The target was an Ada DNA repair metal-binding domain-containing protein from a Hyphomicrobiales bacterium, taken as this sequence: MQKETTIDENDPRWLSVLARENLGVPPFLYAVKTMGIYCLIGCSSRAPLLKNVEFFDLPEQAEQAGHRACKKCKPNQNWKSHTLKVLGLFK

The starting binder was a nanobody of 113 residues: QVQLQESGGGLVQAGGSLRLSCAASGNISSLYIMGWYRQAPGKEREFVAAILSDGEAYYADSVKGRFTISRDNAKNTVYLQMNSLKPEDTAVYYCASKGGYYWGQGTQVTVSS

Predicted starting complex, target first:
């Protein structure tokens, strides 16, 4: 079993944050530690610095870590629809 | 990290049924969405079905009405009930988590005419 390691500038999640577009990675959320908020990819908020970013797989995990949902992208309300869009799943 | 182990594949006559199983272990957040993909020889891997942790299911048009995906969250196990099988369903079936980003080793399903 391989361990997950630290985030660096080549992490596909970080590259997706910079691009404001999912670049072929599993759906995720990013938090900006200095702001205490978490966001969906594509959020219109100012780009954070890598050192201030933390990644989560689910909104509940970001909230348990003390972050609040961004008011612009509303990740707590839009997580399911965002995930389905990223994965190309439609009814 | 997640580990996925498929089982239940085999040879079956057209019109028959099979039930595939996928046992998952590891990071539970990776199990929010699980599903099945398949790949026939010389073809690209294609989506078959997905199921969210709340039980909502999604299907490729080619399998709607014939296949049923389900999950047992307590056992971290996902099932694919395949009915009315056709020769064109012949493929290696892969269990997947995070919408296809983690895959198992696959299980062969062969449907004879």
């Amino acid at each position: 079993m391989q361990k997950e390691t630290t985030i660096d500038e080549n992490d596909p999640r970080w590259l997706s944050v910079l691009a404001r577009e999912n670049l072929g990675v599993p759906p995720f959320l990013y938090a900006v530690k200095t702001m205490g908020i978490y966001c969906l990819i594509g959020c219109s908020s100012r780009a954070p610095l890598l050192k201030n970013v933390e990644f989560f797989d689910l909104p509940e995990q970001a909230e348990q870590a003390g972050h609040r949902a961004c008011k612009k992208c509303k990740p707590n309300q839009n997580w399911k629809s965002h995930t389905l869009k990223v994965l190309g799943l439609f009814k | 990290q997640v580990q996925l182990q498929e089982s239940g594949g085999g040879l079956v006559q057209a019109g028959g049924s099979l039930r595939l199983s996928c046992a998952a272990s590891g990071n539970i957040s990776s199990l929010y969405i699980m599903g099945w993909y398949r790949q026939a020889p010389g073809k690209e891997r294609e989506f078959v079905a997905a199921i969210l942790s709340d039980g909502e299911a999604y299907y490729a048009d080619s399998v709607k009405g014939r296949f049923t995906i389900s999950r047992d969250n307590a056992k971290n196990t996902v099932y694919l009930q395949m009915n009315s099988l056709k020769p064109e369903d012949t493929a290696v079936y892969y269990c997947a988590s995070k919408g296809g980003y983690y895959w198992g080793q696959g299980t062969q399903v062969t449907v004879s005419s």

The site combined a helical stretch of the target (W79, K80, T83, L84, L87), the tail following it (L89 to K91), and loops around P26 and D57. The binder's CDR2 faced the helix and tail, CDR1 reached from the helix to the D57 loop, and CDR3 met both loops. Residues are numbered sequentially along each chain, not by an antibody scheme. All structures and binding outcomes were computed, and none was measured. At each step, a variant was compared with the incumbent, the best design up to that point.

## Step 1: A57T and Y101R

Binder A57 grazed target K91, while binder Y101 lay against target G24, V25 and P26 and hydrogen-bonded to the V25 backbone. As a result of A57T and Y101R, much predicted affinity was lost, and the starting design remained the incumbent. The variant could not be placed reliably on the target, leaving no contacts to explain the loss.

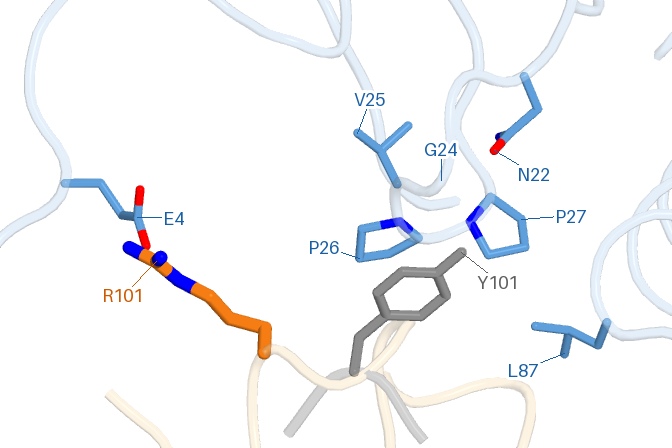
Y101R overlaid on the earlier pose, with the old side chain gray, the new one orange, and target residues including G24, V25 and P26 blue. Here and below, any dashes link polar atoms that lie close in one sampled model; the text goes by what most predictions agree on, which may be fewer bonds.

## Step 2: L52F, K98N and Y101R

Y101R was next combined with L52F and K98N. Binder L52 had touched target K80, and binder K98 had rested on target P26 and formed a salt bridge with target D57. Predicted binding improved, and all three substitutions were carried forward.

In a shifted pose, F52 covered target K80, T83 and L84, suggesting that the ring fitted the helix face more fully. N98 made only glancing contact, and R101 took over the salt bridge to target D57 while touching P26, although it approached the target's like-charged R13. Binder S29 lost its hold on D57. Moving the positive charge within CDR3 may have suited the site better than adding a second, as step 1 had done, but this was not isolated from L52F.

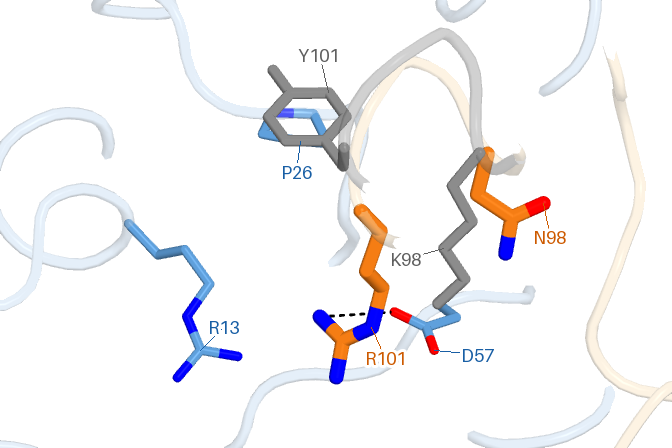
Y101R and K98N near target R13, P26 and D57, with the old binder overlaid on the new pose.

## Step 3: Y32S, F52R and G100H

Binder Y32 contacted target L58, W79 and T83, binder F52 covered the helix, and binder G100 brushed target P26. Following Y32S, F52R and G100H, the nanobody was predicted to bind far less tightly, and the incumbent stood. No dependable pose emerged. Removing two aromatic rings and placing a positive charge near target K80 were both plausible causes.

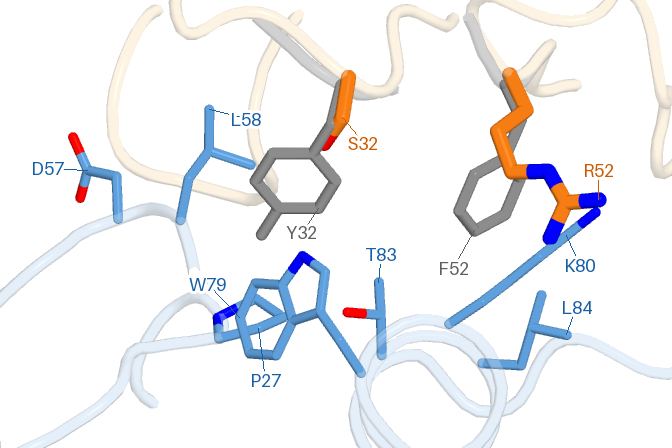
Y32S and F52R on the earlier pose, near target L58, W79, K80, T83 and L84.

## Step 4: L31F, A57T and R101Y

Binder L31 had no persistent target contact, binder A57 now made a backbone hydrogen bond to target K91, and binder R101 paired with target D57. The binder with L31F, A57T and R101Y was a weaker predicted hit than the incumbent and was set aside.

The pose shifted, with Y101 returning to target G24 through P26, touching L87 and hydrogen-bonding to N22. F31 made no steady contact, binder E56 and T57 lost target K91, and binder Y58 lost target L89. The tyrosine's contacts apparently did not make up for the missing salt bridges and the looser tail.

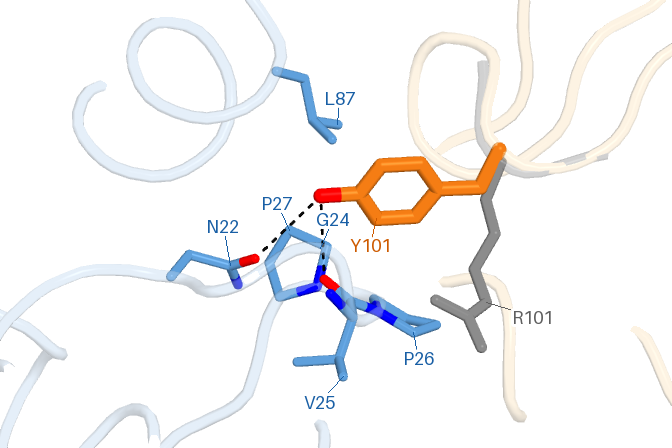
R101Y near target N22, G24, V25, P26 and L87, with the old binder overlaid on the new pose.

## Step 5: F52T and D54E

Binder F52 and D54 both engaged target K80, by packing and by a salt bridge respectively. With F52T and D54E in place, the incumbent was predicted to be much the better binder, and it was retained. The variant had no credible pose. Since glutamate preserved the charge, loss of the ring seemed the likelier cause, though the longer acid may also have fitted poorly.

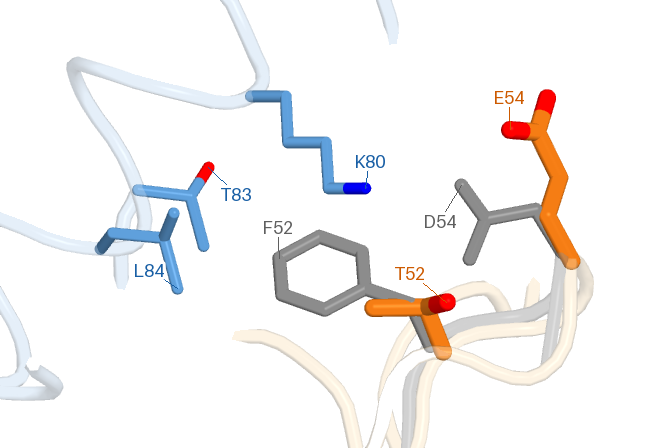
F52T and D54E on the earlier pose, beside target K80, T83 and L84.

## Step 6: A57T

A57T alone altered the binder residue whose backbone bonded to target K91. The direction of predicted binding was upward, and the substitution was kept.

T57 preserved that bond. Binder Y32 gained a hydrogen bond to the target P27 backbone and binder D54 settled against target K80, while binder E56 lost its salt bridge to K91 and binder R101 its packing on D57. These mixed changes offered no clear explanation. The result did suggest that A57T had not been inherently harmful in steps 1 and 4.

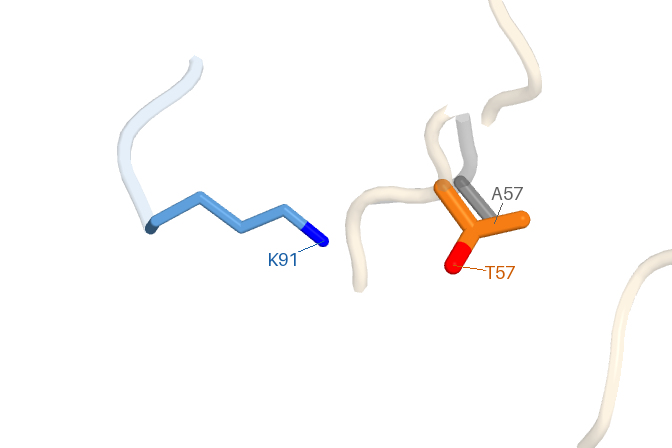
A57T beside target K91.

## Step 7: L31F and I33L

Binder L31 still lacked a steady partner, whereas binder I33 rested on target L87. As a result of L31F and I33L, predicted affinity was gained, and this variant became the incumbent.

F31 made no lasting contact, and L33 only skimmed target T83 and L87. Binder Y32 lost target T83 and its bond to P27, and binder D54 lost its packing on K80. The contacts did not explain the gain, which may have reflected a change in the shape of CDR1.

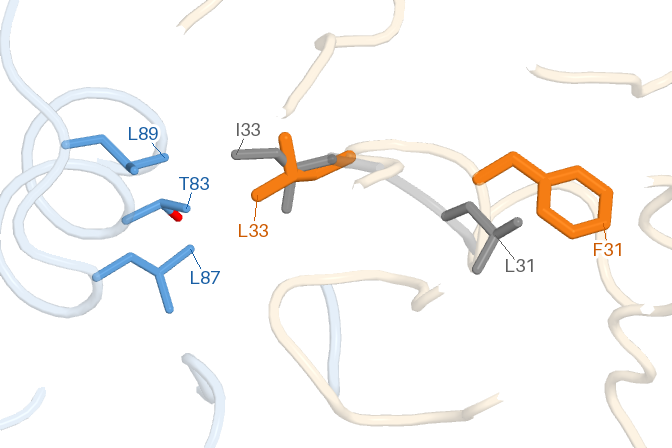
I33L and L31F with target T83, L87 and L89.

## Step 8: Y58L and G100P

Binder Y58 sat among target L84, L89, F90 and K91, while binder G100 scarcely reached target P26. Modelled binding with Y58L and G100P worsened sharply, and neither was adopted. The complex could not be modelled with confidence. Leucine may have covered too little of the tail, and proline may have strained CDR3.

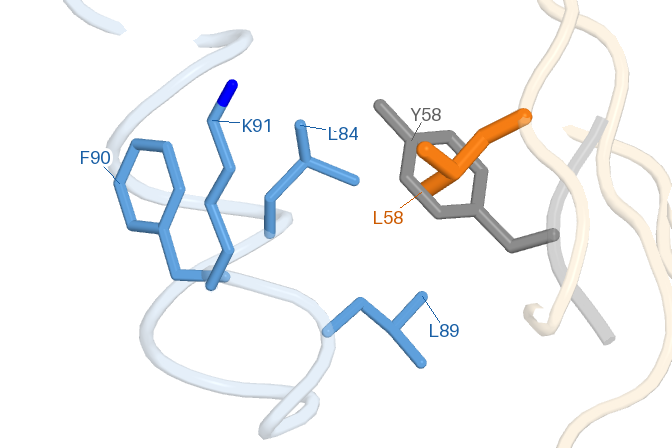
Y58L among target L84, L89, F90 and K91.

## Step 9: G99P

Binder G99 lightly touched target P26 and L87. Following G99P, the nanobody was expected to bind far less tightly, so glycine stayed.

P99 packed against target D57 and L58, binder N98 reached target L87, and binder R101 reached target P26. In CDR2, however, F52 lost target T83, and E56 and T57 lost target K91. A stiffer CDR3 had probably gained its contacts at the expense of more valuable ones.

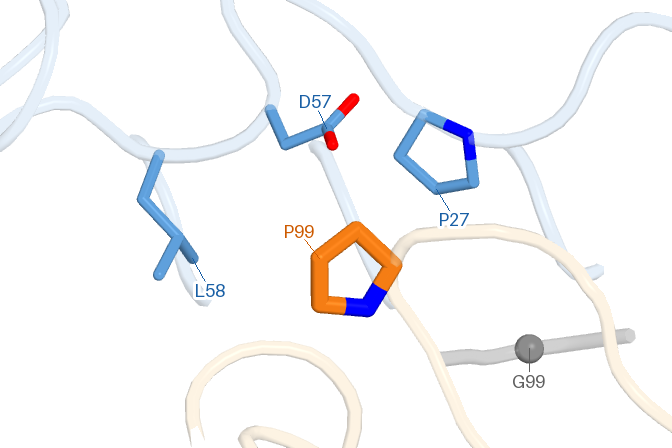
G99P near target P27, D57 and L58, with the old binder overlaid on the new pose.

## Step 10: L33V, T57Q and N98S

Binder L33 and N98 made marginal contact with the target's helix and P26 loop respectively, and binder T57 bonded to target K91. The binder with L33V, T57Q and N98S was a far weaker predicted hit and was discarded. It had no reliable pose, and the sparse contacts of the replaced residues did not account for so large a loss.

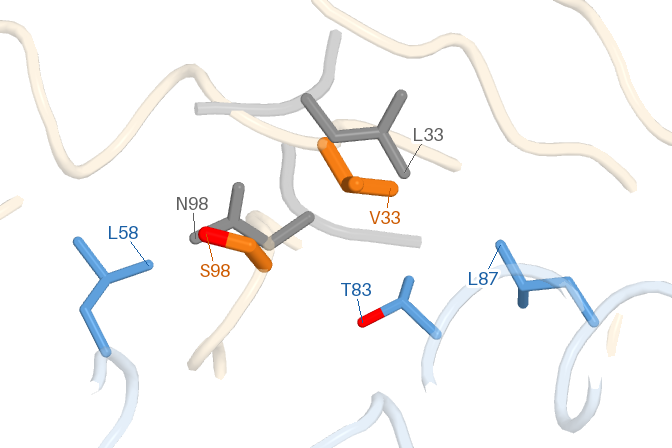
N98S and L33V with target L58, T83 and L87.

## Step 11: Y32K and Y58W

Binder Y32 lay on target L58 and W79, and binder Y58 on target L84 and the tail. Once Y32K and Y58W were introduced, the predictions left the incumbent far ahead as a binder. No convincing pose was found. Lysine may have been ill suited to a hydrophobic patch, and tryptophan too bulky for the tail.

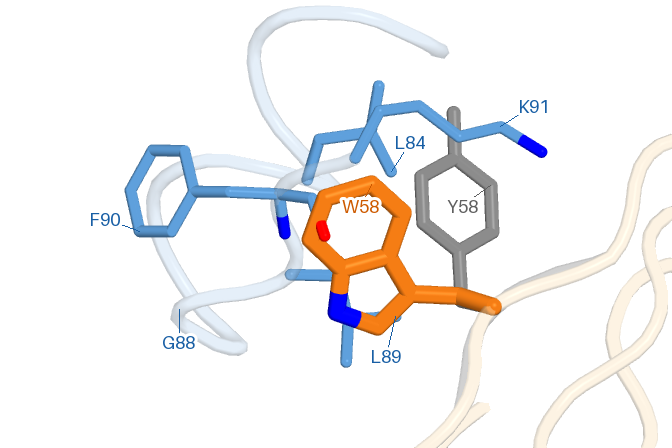
Y58W on the earlier pose, near target L84 and G88 through K91.

## Step 12: Y58L

Y58L alone replaced the binder ring that contacted target L84, L89, F90 and K91. Predicted binding moved steeply downward, and tyrosine was retained. Again no pose could be trusted, so this substitution was enough to produce a loss like that of step 8. A smaller, branched side chain presumably could not span helix and tail.

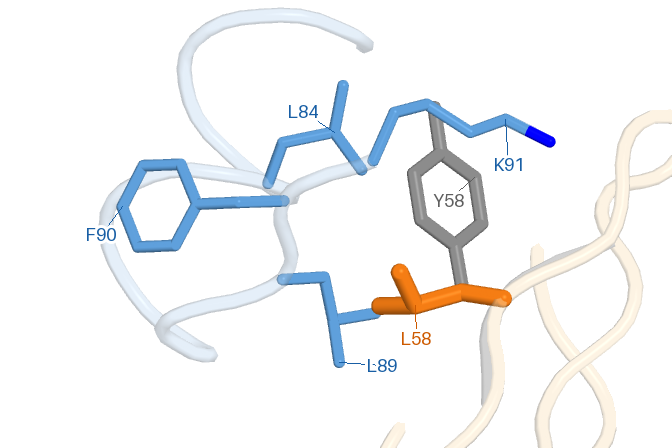
Y58L on the earlier pose, with target L84, L89, F90 and K91.

## Step 13: Y32M

Binder Y32 bridged target L58 and W79. As a result of Y32M, computed affinity fell greatly, and the incumbent was unchanged. M32 kept target L58 but lost W79, and new contacts from binder E56 to target K80 and binder R101 to target P26 did not compensate. Aromatic packing against W79 was probably what methionine failed to supply.

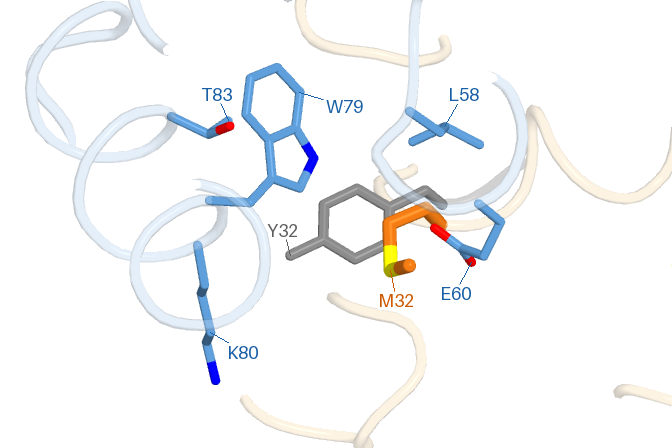
Y32M near target L58, E60, W79, K80 and T83.

## Step 14: F52L

F52L restored the starting residue where the binder's ring covered target K80, T83 and L84. Predicted binding worsened greatly, and phenylalanine stayed. The variant lacked a dependable pose, although leucine had been accommodated in the starting design. The altered interface had apparently come to rely on the broader ring.

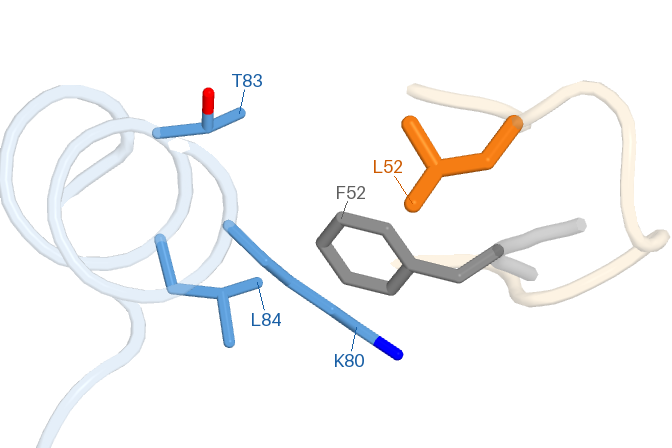
F52L beside target K80, T83 and L84.

## Step 15: S29H, F52D and Y58M

Binder S29 by now hydrogen-bonded to target Q61, while binder F52 and Y58 held the helix and tail. Following S29H, F52D and Y58M, much weaker binding was predicted, and the variant was dropped. It could not be positioned confidently. Loss of both rings was the likely cause, despite the chance for aspartate to pair with target K80.

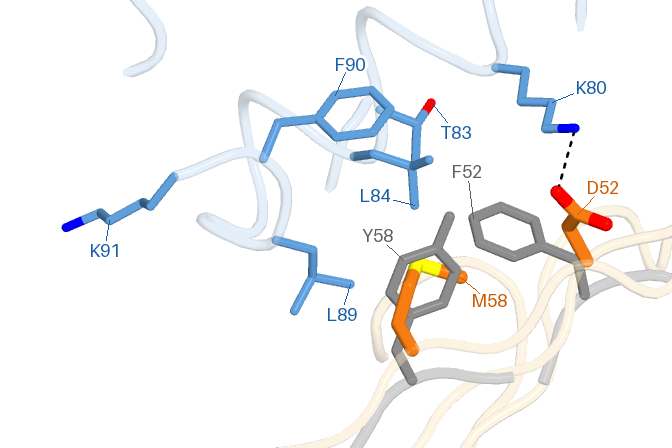
Y58M and F52D with target K80, T83, L84 and L89 through K91.

## Step 16: L33I and R101G

Binder L33 skimmed target T83 and L87, and binder R101 formed the salt bridge to target D57. The binder with L33I and R101G was a much weaker predicted hit and was not kept. Its pose was unresolved. Because earlier incumbents had tolerated I33, suspicion fell mainly on the removal of the arginine.

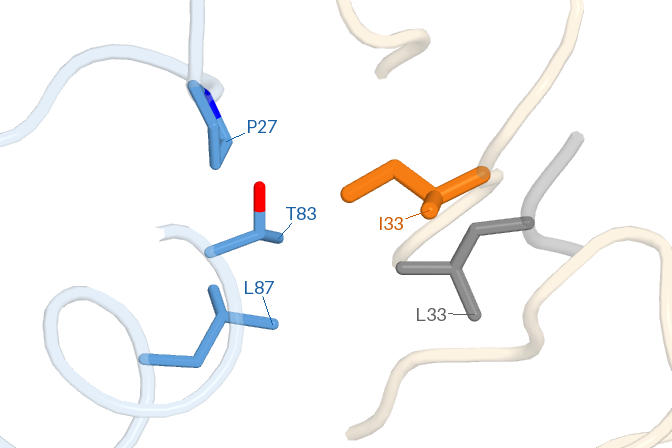
L33I near target P27, T83 and L87.

## Step 17: Y32I, L33A and Y58I

Binder Y32 met target L58 and W79, binder L33 bordered the helix, and binder Y58 lay against the tail. Set against a variant carrying Y32I, L33A and Y58I, the incumbent remained by far the better predicted binder. No reliable complex emerged, consistent with the earlier losses when either tyrosine became aliphatic.

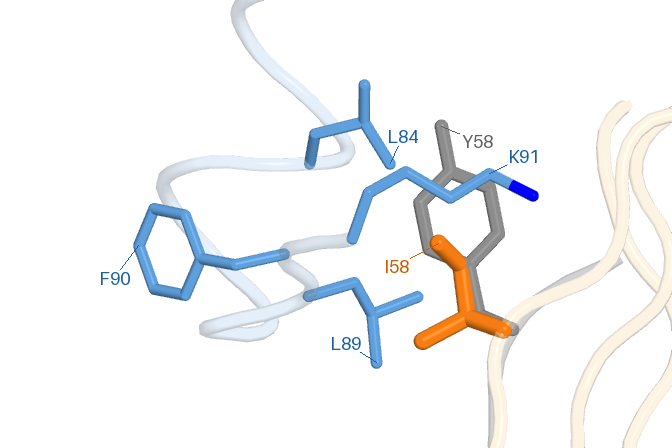
Y58I on the earlier pose, among target L84, L89, F90 and K91.

## The resulting design

The best design overall arose at step 7 and carried L31F, I33L, L52F, A57T, K98N and Y101R. It was predicted to bind far better than the starting nanobody, with moderate confidence in the modelled interface.

Its sequence was: QVQLQESGGGLVQAGGSLRLSCAASGNISSFYLMGWYRQAPGKEREFVAAIFSDGETYYADSVKGRFTISRDNAKNTVYLQMNSLKPEDTAVYYCASNGGRYWGQGTQVTVSS

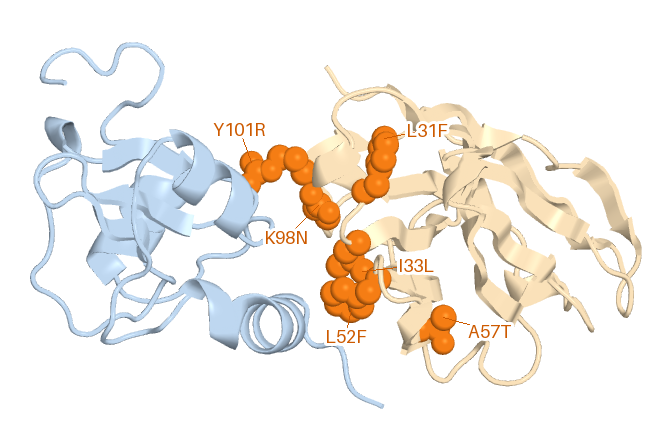
The final complex, with the target pale blue, the binder pale orange, and side chains that differ from the start as orange spheres.

The predictions favored an interface carried by three aromatic binder residues: Y32 on target L58 and W79, F52 on target K80, T83 and L84, and Y58 on target L84 and the tail. Replacing any one alone with an aliphatic residue caused a large predicted loss. Around them, the favored design placed binder F47 on target L89, the acidic binder D54 and E56 against target K80, and binder S29 on target Q61, although none of these was tested singly.

The predictions also preferred threonine to alanine at binder position 57, beside target K91. Every incumbent had one positive CDR3 residue paired with target D57, ultimately R101 alongside a neutral N98. Binder F31 and L33 were favored as a pair, for reasons the contacts left unclear. The changes the predictions argued against were loss of the three rings, proline at binder position 99 and, less certainly, leaving target D57 without a charged partner.